Antibody side chains at the surface of a bacterial isomerase

The target was 5-carboxymethyl-2-hydroxymuconate Delta-isomerase from Vogesella. The site covered two helical stretches and their adjoining loops, where alanines, leucines and a valine lay among polar and acidic side chains.

Target sequence: MPHLYLEYSDNLAGFDAATALQQANLALEASGQFSEIDIKSRASMVSCYQVGTARDPQRAFIHARLAILEGRSEAVQQTLAQLVLDALLVHCPADPAQDVQVSCEIQQIARASYAKQHRHGQP

The binder was an antibody Fv, numbered here sequentially along each chain rather than by an antibody scheme.

Starting design: VH: QVQLVQSGAEVKKPGASVKVSCKASGYTFTSYYINWMRQAPGQGLEWMGWIITSNVFKKYADKFQGRVTFTLDTSISTAYMELSRLRSDDTAVYYCARVERLSWALDYWGQGTLVTVSS VL: DVVMTQSPLSLPVTLGQPASISCRSSQSLGKKKLYIILHWYLQKPGQSPQLLIYKESNRASGVPDRFSGSGSGTDFTLKISRVEAEDVGVYYCMQALGILLTFGQGTKLEIK

The two are predicted to dock like this:
């Protein structure tokens, strides 16, 4: 059941969001907290944004929200956020002119209000 | 200057355990993962896993799961790798290295620790 | 899970001549060059490995410009334009998909 929501500023020239999602999903699998197939991620490029009060086109961000079922300890949540952050951090542009902030937060989903079913595909 | 200094060579009997230390200096220890590798004589490099130095979460390569333990003492900027139930094919040089977070490259390596397992 | 395959495993080279080492991954490491997490290391005789090339084509500090990396997807190449005696050692490629690491088998470069 984890859902990863990635948002990023559109000034990250050449940012490969599909690869970034794959890296984040691999890191989440490595945490041991989820079944591989249950990890679902998506990305949105944001064209209307501002970082700080200066209108600096070199300022950029990549932010992830990881939605997980409630019940995991604070230490597990901090580890999950760290793993996602580090998997994404390697996708920051190498361009030294850009000032990029990368972050991940955990959002908990209440068990009482969550429903899911898996309809298995056939070849 | 970034440095990783490992403990000295060890000779062990089959069935014993070994604990290798890796002391870091010249950087903020809790800002970088520590990776462990080994290299059997005449063989290539093999990744054993890493430990997050800020919160002690560990990932072991599948081959070593159940026999290896990574630990830390952050007060002295030191990482440890313990390998248990040693066999003769565990004879190798063991390396620690830190990973650079923007590239995930192993940019600084320890000098290596030879562990010999023999009867 | 990701397998890295190097060729050749042994590479005798005449001093001053070019050398080329291939590394192939079992999974794509990405097609956009700025984001390819593939690194090259050199282990000189009796020494620890040292970082040579990071993120496919970037030379680490102090690495001479006769070393170059290229490739994308599954196929990567390390080239040395003119081999010098100090280049002797074992070259490893490494990938880090999902922050999990895998090394190639190594390529031993020797002077004929």
């Amino acid at each position: 059941m984890p859902h990863l929501y990635l948002e990023y500023s559109d000034n990250l020239a050449g940012f490969d969001a599909a690869t970034a999602l794959q890296q984040a999903n691999l890191a989440l699998e490595a945490s041991g907290q989820f079944s591989e197939i249950d990890i679902k991620s998506r990305a949105s490029m944001v064209s209307c944004y501002q970082v700080g009060t200066a209108r600096d086109p070199q300022r950029a961000f990549i932010h992830a929200r990881l939605a997980i079922l409630e019940g995991r300890s604070e230490a597990v949540q901090q580890t999950l956020a760290q793993l996602v952050l580090d998997a994404l951090l390697v996708h920051c542009p190498a361009d030294p002119a850009q000032d990029v902030q990368v972050s991940c937060e955990i959002q908990q989903i209440a068990r009482a209000s969550y429903a899911k079913q898996h309809r298995h595909g056939q070849p | 200057q970034v440095q990783l200094v490992q403990s000295g060579a060890e000779v062990k009997k089959p069935g014993a355990s070994v604990k290798v230390s890796c002391k870091a200096s010249g950087y903020t220890f809790t800002s970088y993962y520590i990776n462990w590798m080994r290299q059997a004589p005449g063989q290539g490099l093999e990744w054993m896993g890493w430990i997050i130095t800020s919160n002690v979460f560990k990932k072991y390569a599948d081959k070593f799961q159940g026999r290896v333990t990574f630990t830390l003492d952050t007060s002295i900027s030191t990482a440890y790798m313990e390998l248990s139930r040693l066999r003769s094919d565990d004879t190798a040089v063991y390396y620690c290295a830190r990973v650079e977070r923007l590239s995930w490259a192993l940019d600084y390596w320890g000098q290596g620790t030879l562990v010999t397992v023999s009867s | 899970d990701v397998v890295m395959t190097q060729s050749p495993l042994s590479l005798p080279v005449t001093l001053g001549q070019p050398a080329s080492i291939s590394c192939r991954s079992s999974q794509s490491l990405g097609k956009k060059k700025l984001y390819i997490i593939l690194h090259w290391y050199l282990q000189k005789p009796g020494q620890s490995p040292q970082l040579l090339i990071y993120k496919e084509s970037n030379r680490a500090s102090g690495v001479p410009d006769r070393f170059s990396g290229s490739g994308s997807g599954t196929d990567f190449t390390l080239k040395i334009s003119r081999v010098e005696a100090e280049d002797v050692g074992v070259y490893y490629c490494m990938q880090a998909l999902g922050i999990l690491l895998t090394f190639g088998q190594g390529t031993k470069l020797e002077i004929k």

All structures and binding effects described here were inferred by computation, and none was observed experimentally.

In the starting model, heavy-chain Tyr33, Arg101 and Trp104 gathered around target Asp86, with the arginine forming a salt bridge, while the light chain reached the loop around target Gly14 and the helix bearing Gln23. Each variant was made from, and compared with, the best design so far, called the working design.

Heavy-chain Y33V/L102F gave a large decrease in predicted affinity. Tyr33 in CDR-H1 had hydrogen-bonded to target Asp86 and rested against it, while Leu102 in CDR-H3 had touched target Leu89. The variant could not be placed reliably on the target, so its contacts were unknown. Valine lacks tyrosine's reach and hydroxyl, and phenylalanine needs more room than leucine, so either substitution could have been responsible.

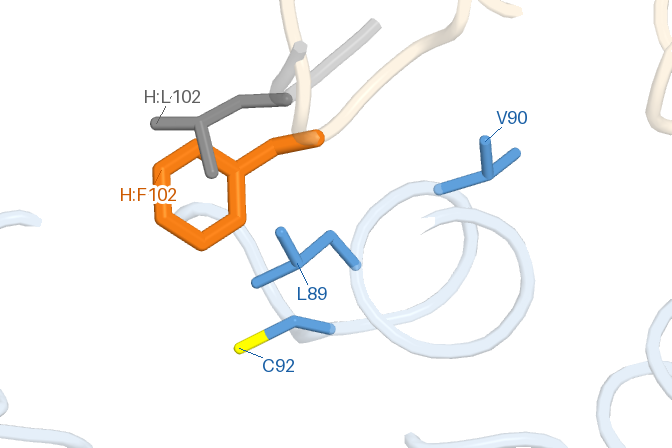
Heavy-chain L102F, with the old side chain in gray, the new one in orange, and target Leu89, Val90 and Cys92 in blue. Here and below, any dashes link polar atoms that lie close in one sampled model; the text follows the consensus of the predictions, so the two can differ.

For the light-chain I99L variant, predicted affinity rose. Isoleucine at this CDR-L3 position had leaned on target Ala27, and leucine kept that contact while also reaching Asp86. Moving the branch one carbon farther from the backbone may have let the same hydrophobic bulk bridge the two helices. Light-chain Tyr35 also gained a hydrogen bond to the backbone of target Gly14. Leu99 was carried forward.

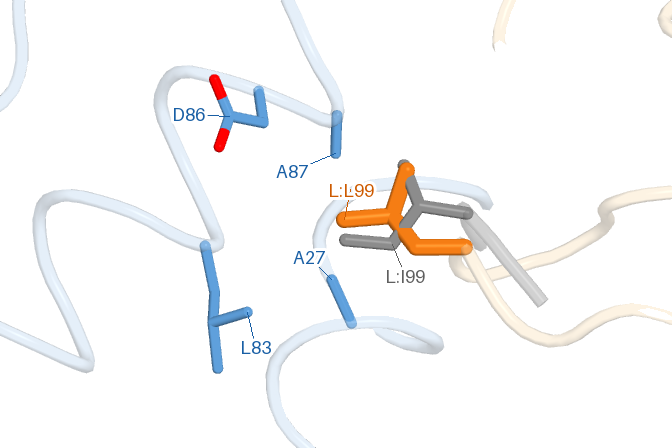
Light-chain I99L beside target Ala27, Leu83, Asp86 and Ala87.

Heavy-chain N55T was modeled next, and it appeared to enhance binding. Asparagine in CDR-H2 had offered a hydrogen bond to target Thr79. Threonine preserved the bond and added packing against Gln78, plausibly because it carries a methyl group beside its hydroxyl. Elsewhere, heavy-chain Ile52 met target Leu83, and light-chain Leu99 met target Ala87. Thr55 joined the working design.

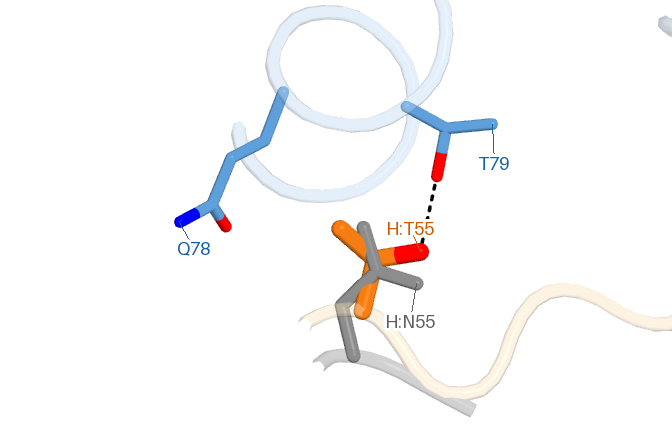
Heavy-chain N55T with target Gln78 and Thr79.

With heavy-chain E100S, computed affinity roughly matched that of the working design. Neither glutamate nor serine made a lasting contact with the target from this CDR-H3 position, which probably explained why removing a charge mattered so little. Glu100 stayed.

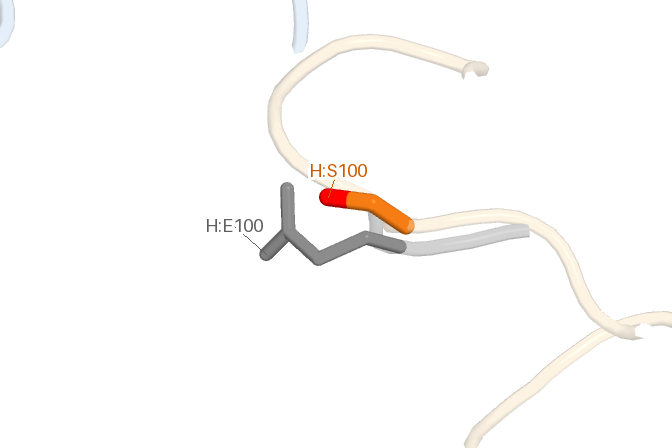
Heavy-chain E100S, with no target residue near enough to draw.

For heavy-chain K59Y/L102K, predicted affinity stayed about level. Tyrosine at position 59 in CDR-H2 lay against target Ala30, as lysine had, suggesting that either a ring or a long aliphatic stem could cover that small side chain. At position 102, leucine's packing on target Leu89 gave way to a lysine that only grazed Leu89 and Val90. That contact may have been dispensable, unless the two changes offset each other. Neither was kept.

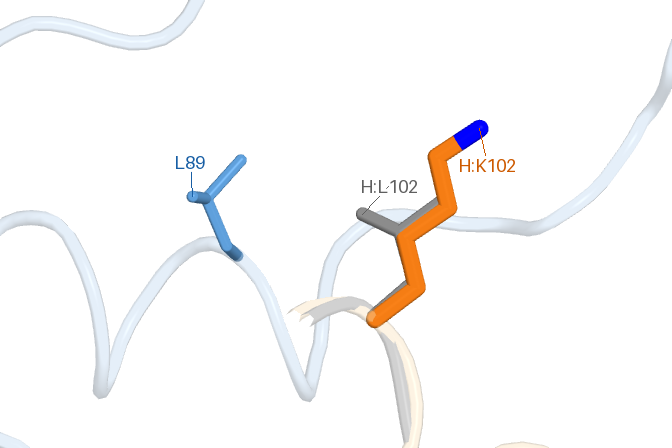
Heavy-chain L102K next to target Leu89.

Modeling heavy-chain F57Y/light-chain Y35F suggested that the pair impaired binding. In CDR-H2, Tyr57 retained phenylalanine's contacts with target Ser31 and Thr79 and added hydrogen bonds to the backbone of Ala30 and Ser31. In CDR-L1, Phe35 touched target Gly14, His91 and Pro93, as tyrosine did in the working design, and also Phe15. These contacts did not explain the decline. Burying one hydroxyl or removing the other might have carried a cost, and both substitutions were dropped.

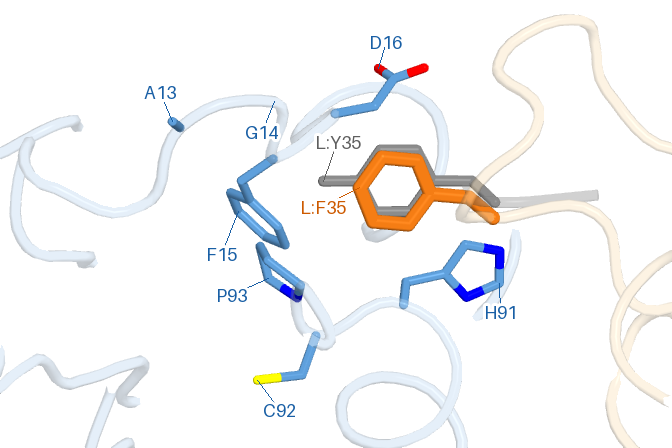
Light-chain Y35F among target residues including Gly14, Phe15, His91 and Pro93.

Heavy-chain W104F decreased the expected affinity. Tryptophan in CDR-H3 had stretched across target Asp86 and Val90, about one helical turn apart, whereas phenylalanine only brushed Val90. Light-chain Leu100 also lost contact with target Ala30. The smaller ring seemed unable to cover the same surface, and new packing by heavy-chain Ile52 and Arg101 apparently did not compensate. Trp104 was retained.

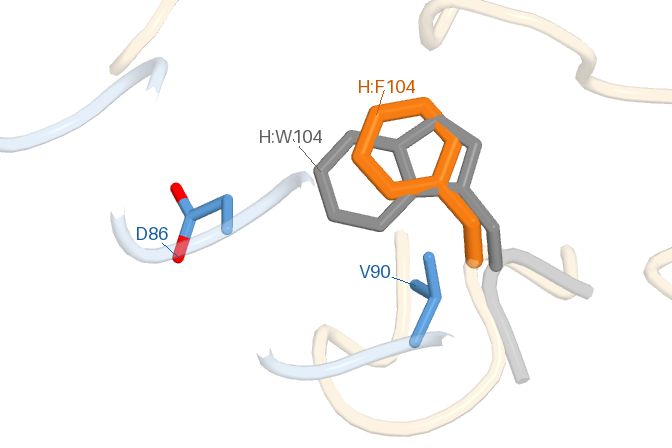
Heavy-chain W104F with target Asp86 and Val90.

For light-chain Y35M/L97F, predicted affinity rose above that of the working design. Tyr35 had rested on target Gly14, His91 and Pro93; the flexible methionine kept His91 and settled against Phe15, Asp16, Thr19 and Ala20. In CDR-L3, Leu97 had only skimmed target Gln23 and Leu26, while phenylalanine's broad ring covered both, along with Thr19 and Gln22.

Nearby, light-chain Leu34 gained contacts with target Gly14, His91 and Cys92, and light-chain Lys32 let go of target Asp16. Closer nonpolar packing was a plausible cause of the gain, though this variant alone could not assign credit. Both substitutions entered the working design.

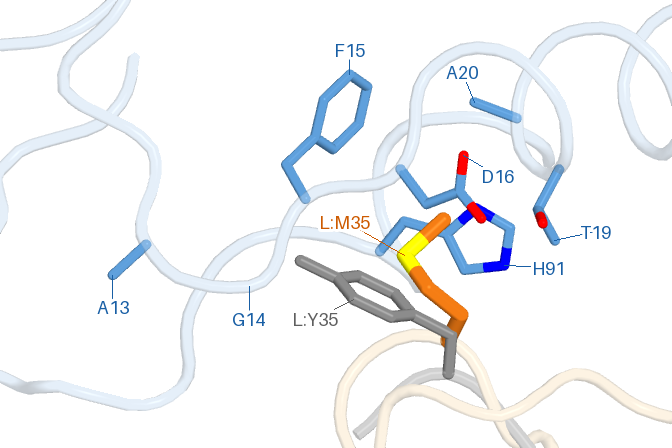
Light-chain Y35M among target residues including Phe15, Asp16, Thr19, Ala20 and His91.

When heavy-chain W104H was modeled, it appeared to impair binding severely. Histidine still touched target Val90, but replaced tryptophan's packing against Asp86 with a hydrogen bond to that residue's backbone. Light-chain Leu100 again parted from target Ala30. Since both smaller rings fared poorly, the position seemed to depend on the breadth of tryptophan, which stayed in place.

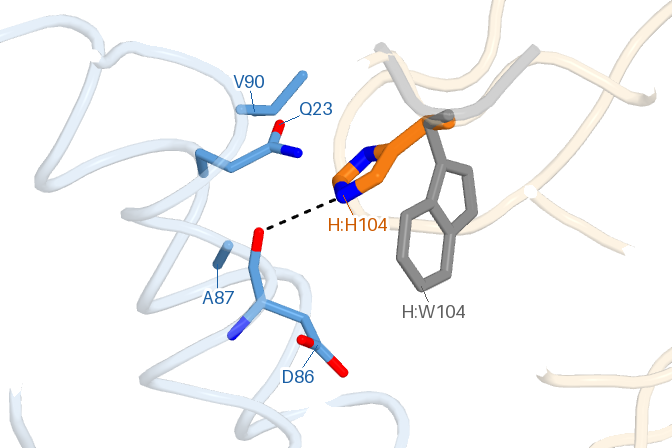
Heavy-chain W104H beside target Gln23, Asp86, Ala87 and Val90.

Heavy-chain V56D/light-chain F97L roughly matched the working design in predicted affinity. Position 56 in CDR-H2 had no stable target contact with either side chain. Restoring Leu97 reduced the ring's broad coverage to glancing contacts with target Gln23 and Leu26. Light-chain Leu34 lost its recently gained contacts, while light-chain Lys32 returned to target Asp16. Considerable packing thus disappeared at little apparent cost, but the pair offered no advantage and was not adopted.

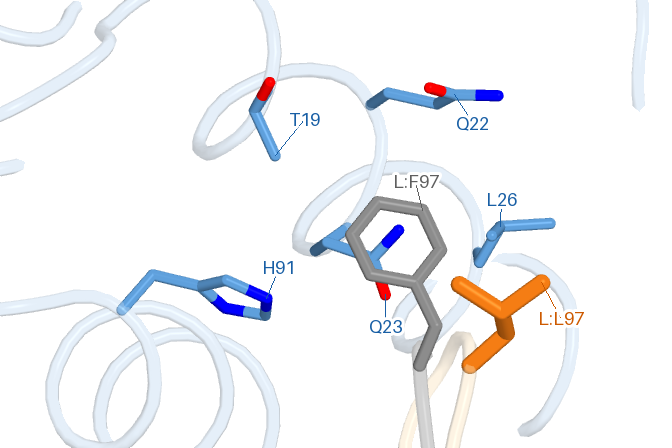
Light-chain F97L with target Thr19, Gln22, Gln23, Leu26 and His91.

For heavy-chain S103G, computed affinity fell. Serine and glycine each made only marginal contact with target Val90, so the contacts offered no explanation. Glycine allows more backbone freedom and may have loosened CDR-H3 immediately beside Trp104. The working design kept its serine.

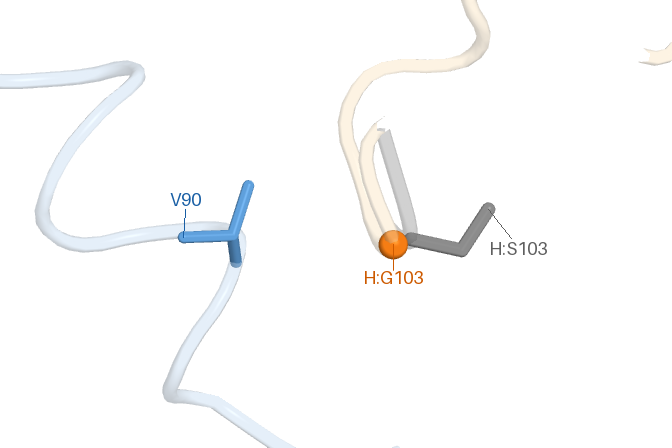
Heavy-chain S103G near target Val90.

Heavy-chain V56D was then modeled alone, and it appeared to leave binding essentially unaffected. Neither valine nor aspartate engaged the target steadily, and valine was retained. This made it unlikely that V56D had masked a penalty from light-chain F97L. By inference, Met35 probably contributed more than Phe97 to the earlier light-chain gain.

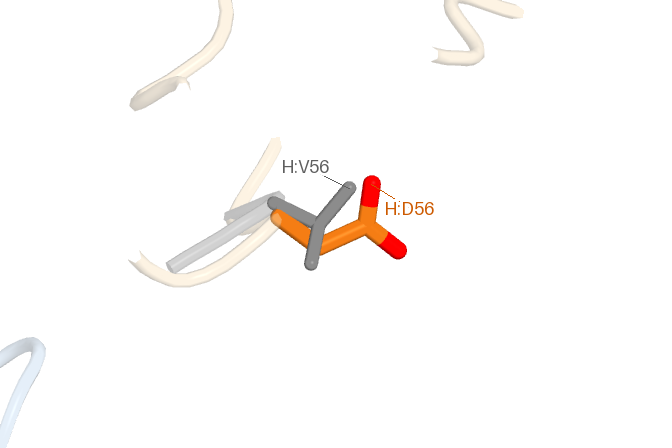
Heavy-chain V56D, with no target residue within drawing range.

Heavy-chain E100S, repeated on the updated working design, again gave about the same predicted affinity. The position still had no persistent target contact. Elsewhere, light-chain Leu99 gained target Leu83, heavy-chain Leu102 lost target Leu89, and light-chain Leu34 lost target Gly14 and His91. These shifts had little net effect, and the substitution was left out.

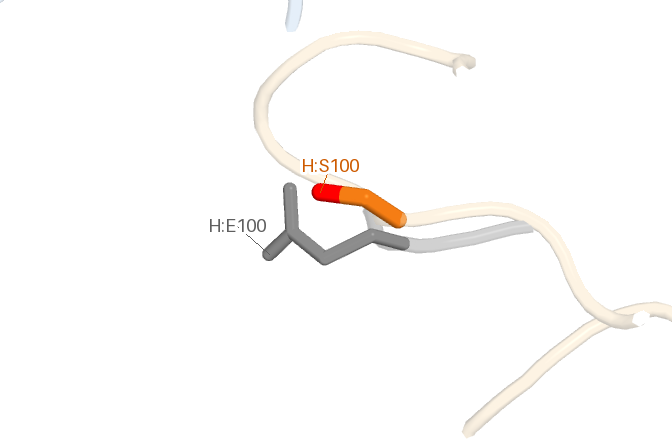
Heavy-chain E100S, shown without target residues because none lay close enough.

For heavy-chain T55S, predicted affinity fell sharply. Threonine had packed against target Gln78 and hydrogen-bonded to Thr79, but serine scarcely reached Thr79. Light-chain contacts with target Gly14 and Ala30 also disappeared. Serine keeps the hydroxyl and lacks only the methyl group, so that methyl probably both supplied packing and helped orient the hydrogen bond. Thr55 remained.

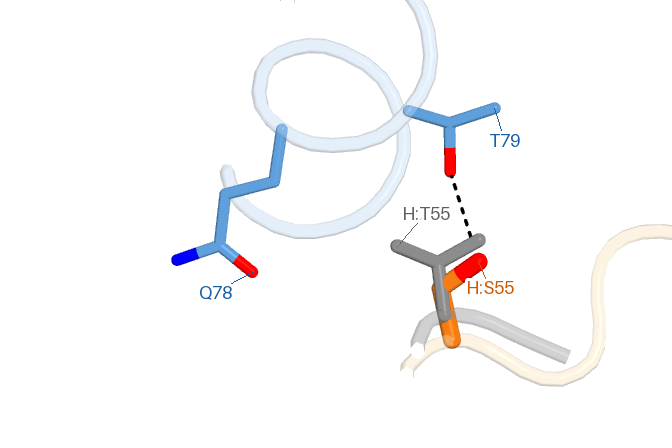
Heavy-chain T55S beside target Gln78 and Thr79.

Light-chain L99D appeared, when modeled, to impair binding greatly. Leucine had nestled against target Asp86 and Ala87, and no dependable binding arrangement emerged for the variant. Aspartate in the same place would remove hydrophobic surface and bring a negative charge close to target Asp86, a likely source of repulsion. Leucine was kept.

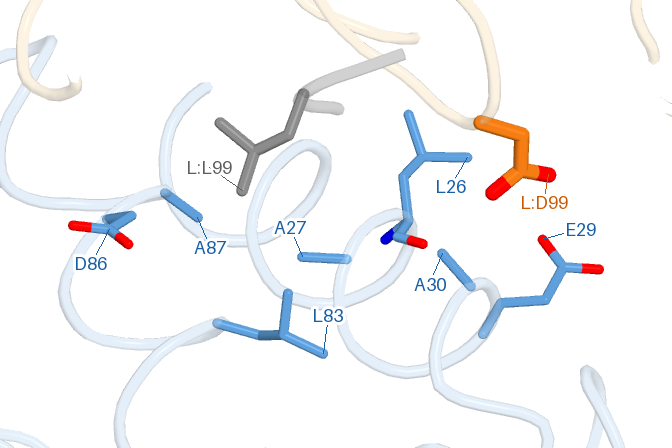
Light-chain L99D laid onto the working design's pose, with target residues including Ala27, Leu83, Asp86 and Ala87.

Heavy-chain F57I/light-chain A96L greatly decreased the expected affinity. Ile57 maintained phenylalanine's contacts with target Ser31 and Thr79 and added Val76. In CDR-L3, Ala96 had lightly touched target Gln23, whereas leucine pressed against Val90. The antibody shifted on the site: heavy-chain Trp104 gained a hydrogen bond to target Asp86, but heavy-chain Tyr33 and Thr55 lost their packing on target Asp86 and Gln78, respectively. Either change of shape could have disturbed the fit, and neither was carried forward.

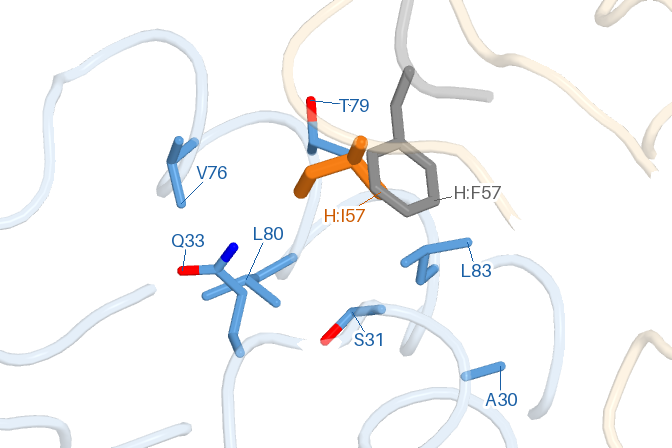
Heavy-chain F57I among target residues including Ser31, Val76, Thr79 and Leu83.

For heavy-chain T55N, predicted affinity fell. The restored asparagine kept the hydrogen bond to target Thr79 but gave up packing on Gln78, and heavy-chain Ile52 lost target Leu83. This mirrored the earlier N55T result. The decline was milder than with serine, perhaps because the hydrogen bond survived, and threonine stayed.

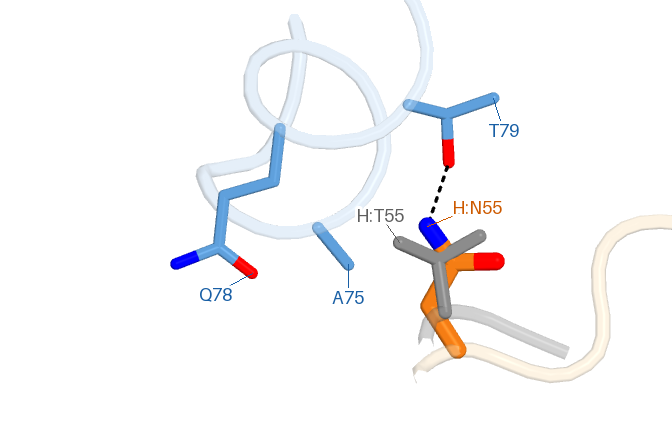
Heavy-chain T55N with target Ala75, Gln78 and Thr79.

The best design overall combined heavy-chain N55T with light-chain Y35M/L97F/I99L. It was predicted to bind far better than the starting design, and its interface was modeled with confidence.

Final design: VH: QVQLVQSGAEVKKPGASVKVSCKASGYTFTSYYINWMRQAPGQGLEWMGWIITSTVFKKYADKFQGRVTFTLDTSISTAYMELSRLRSDDTAVYYCARVERLSWALDYWGQGTLVTVSS VL: DVVMTQSPLSLPVTLGQPASISCRSSQSLGKKKLMIILHWYLQKPGQSPQLLIYKESNRASGVPDRFSGSGSGTDFTLKISRVEAEDVGVYYCMQAFGLLLTFGQGTKLEIK

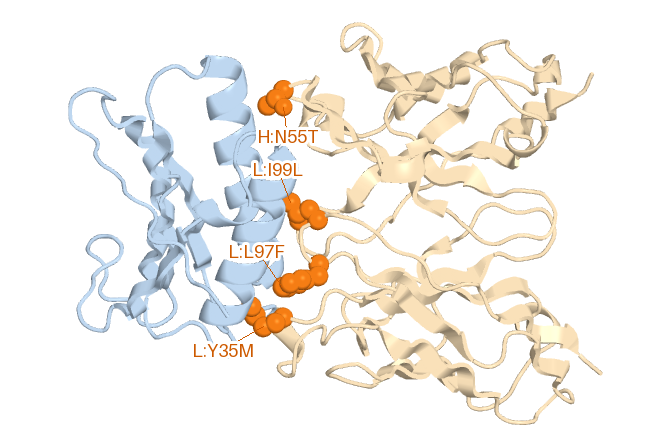
The whole final complex, with the target in pale blue, the binder in pale orange, and side chains that differ from the start as orange spheres.

The predictions favored a binder that packed closely along the target's helices while holding a few polar contacts. On the heavy chain, that meant a broad tryptophan at 104 across target Asp86 and Val90, and a threonine at 55 to pack on target Gln78 and hydrogen-bond to Thr79. Heavy-chain Tyr33 and Arg101 supplied a hydrogen bond and a salt bridge to target Asp86, and heavy-chain Phe57 covered target Ser31 and Thr79, although none of these three was tested alone. On the light chain, the models preferred leucine at 99 against target Asp86 and Ala87, and probably a flexible, nonpolar methionine at 35, while position 97 appeared to accept leucine or phenylalanine.

The predictions disfavored smaller rings at heavy-chain 104, serine or asparagine at heavy-chain 55, glycine at heavy-chain 103, and aspartate at light-chain 99, next to the target's own negative charge. The substitutions tried at heavy-chain 56 and 100, which stood clear of the target, made little difference to predicted binding.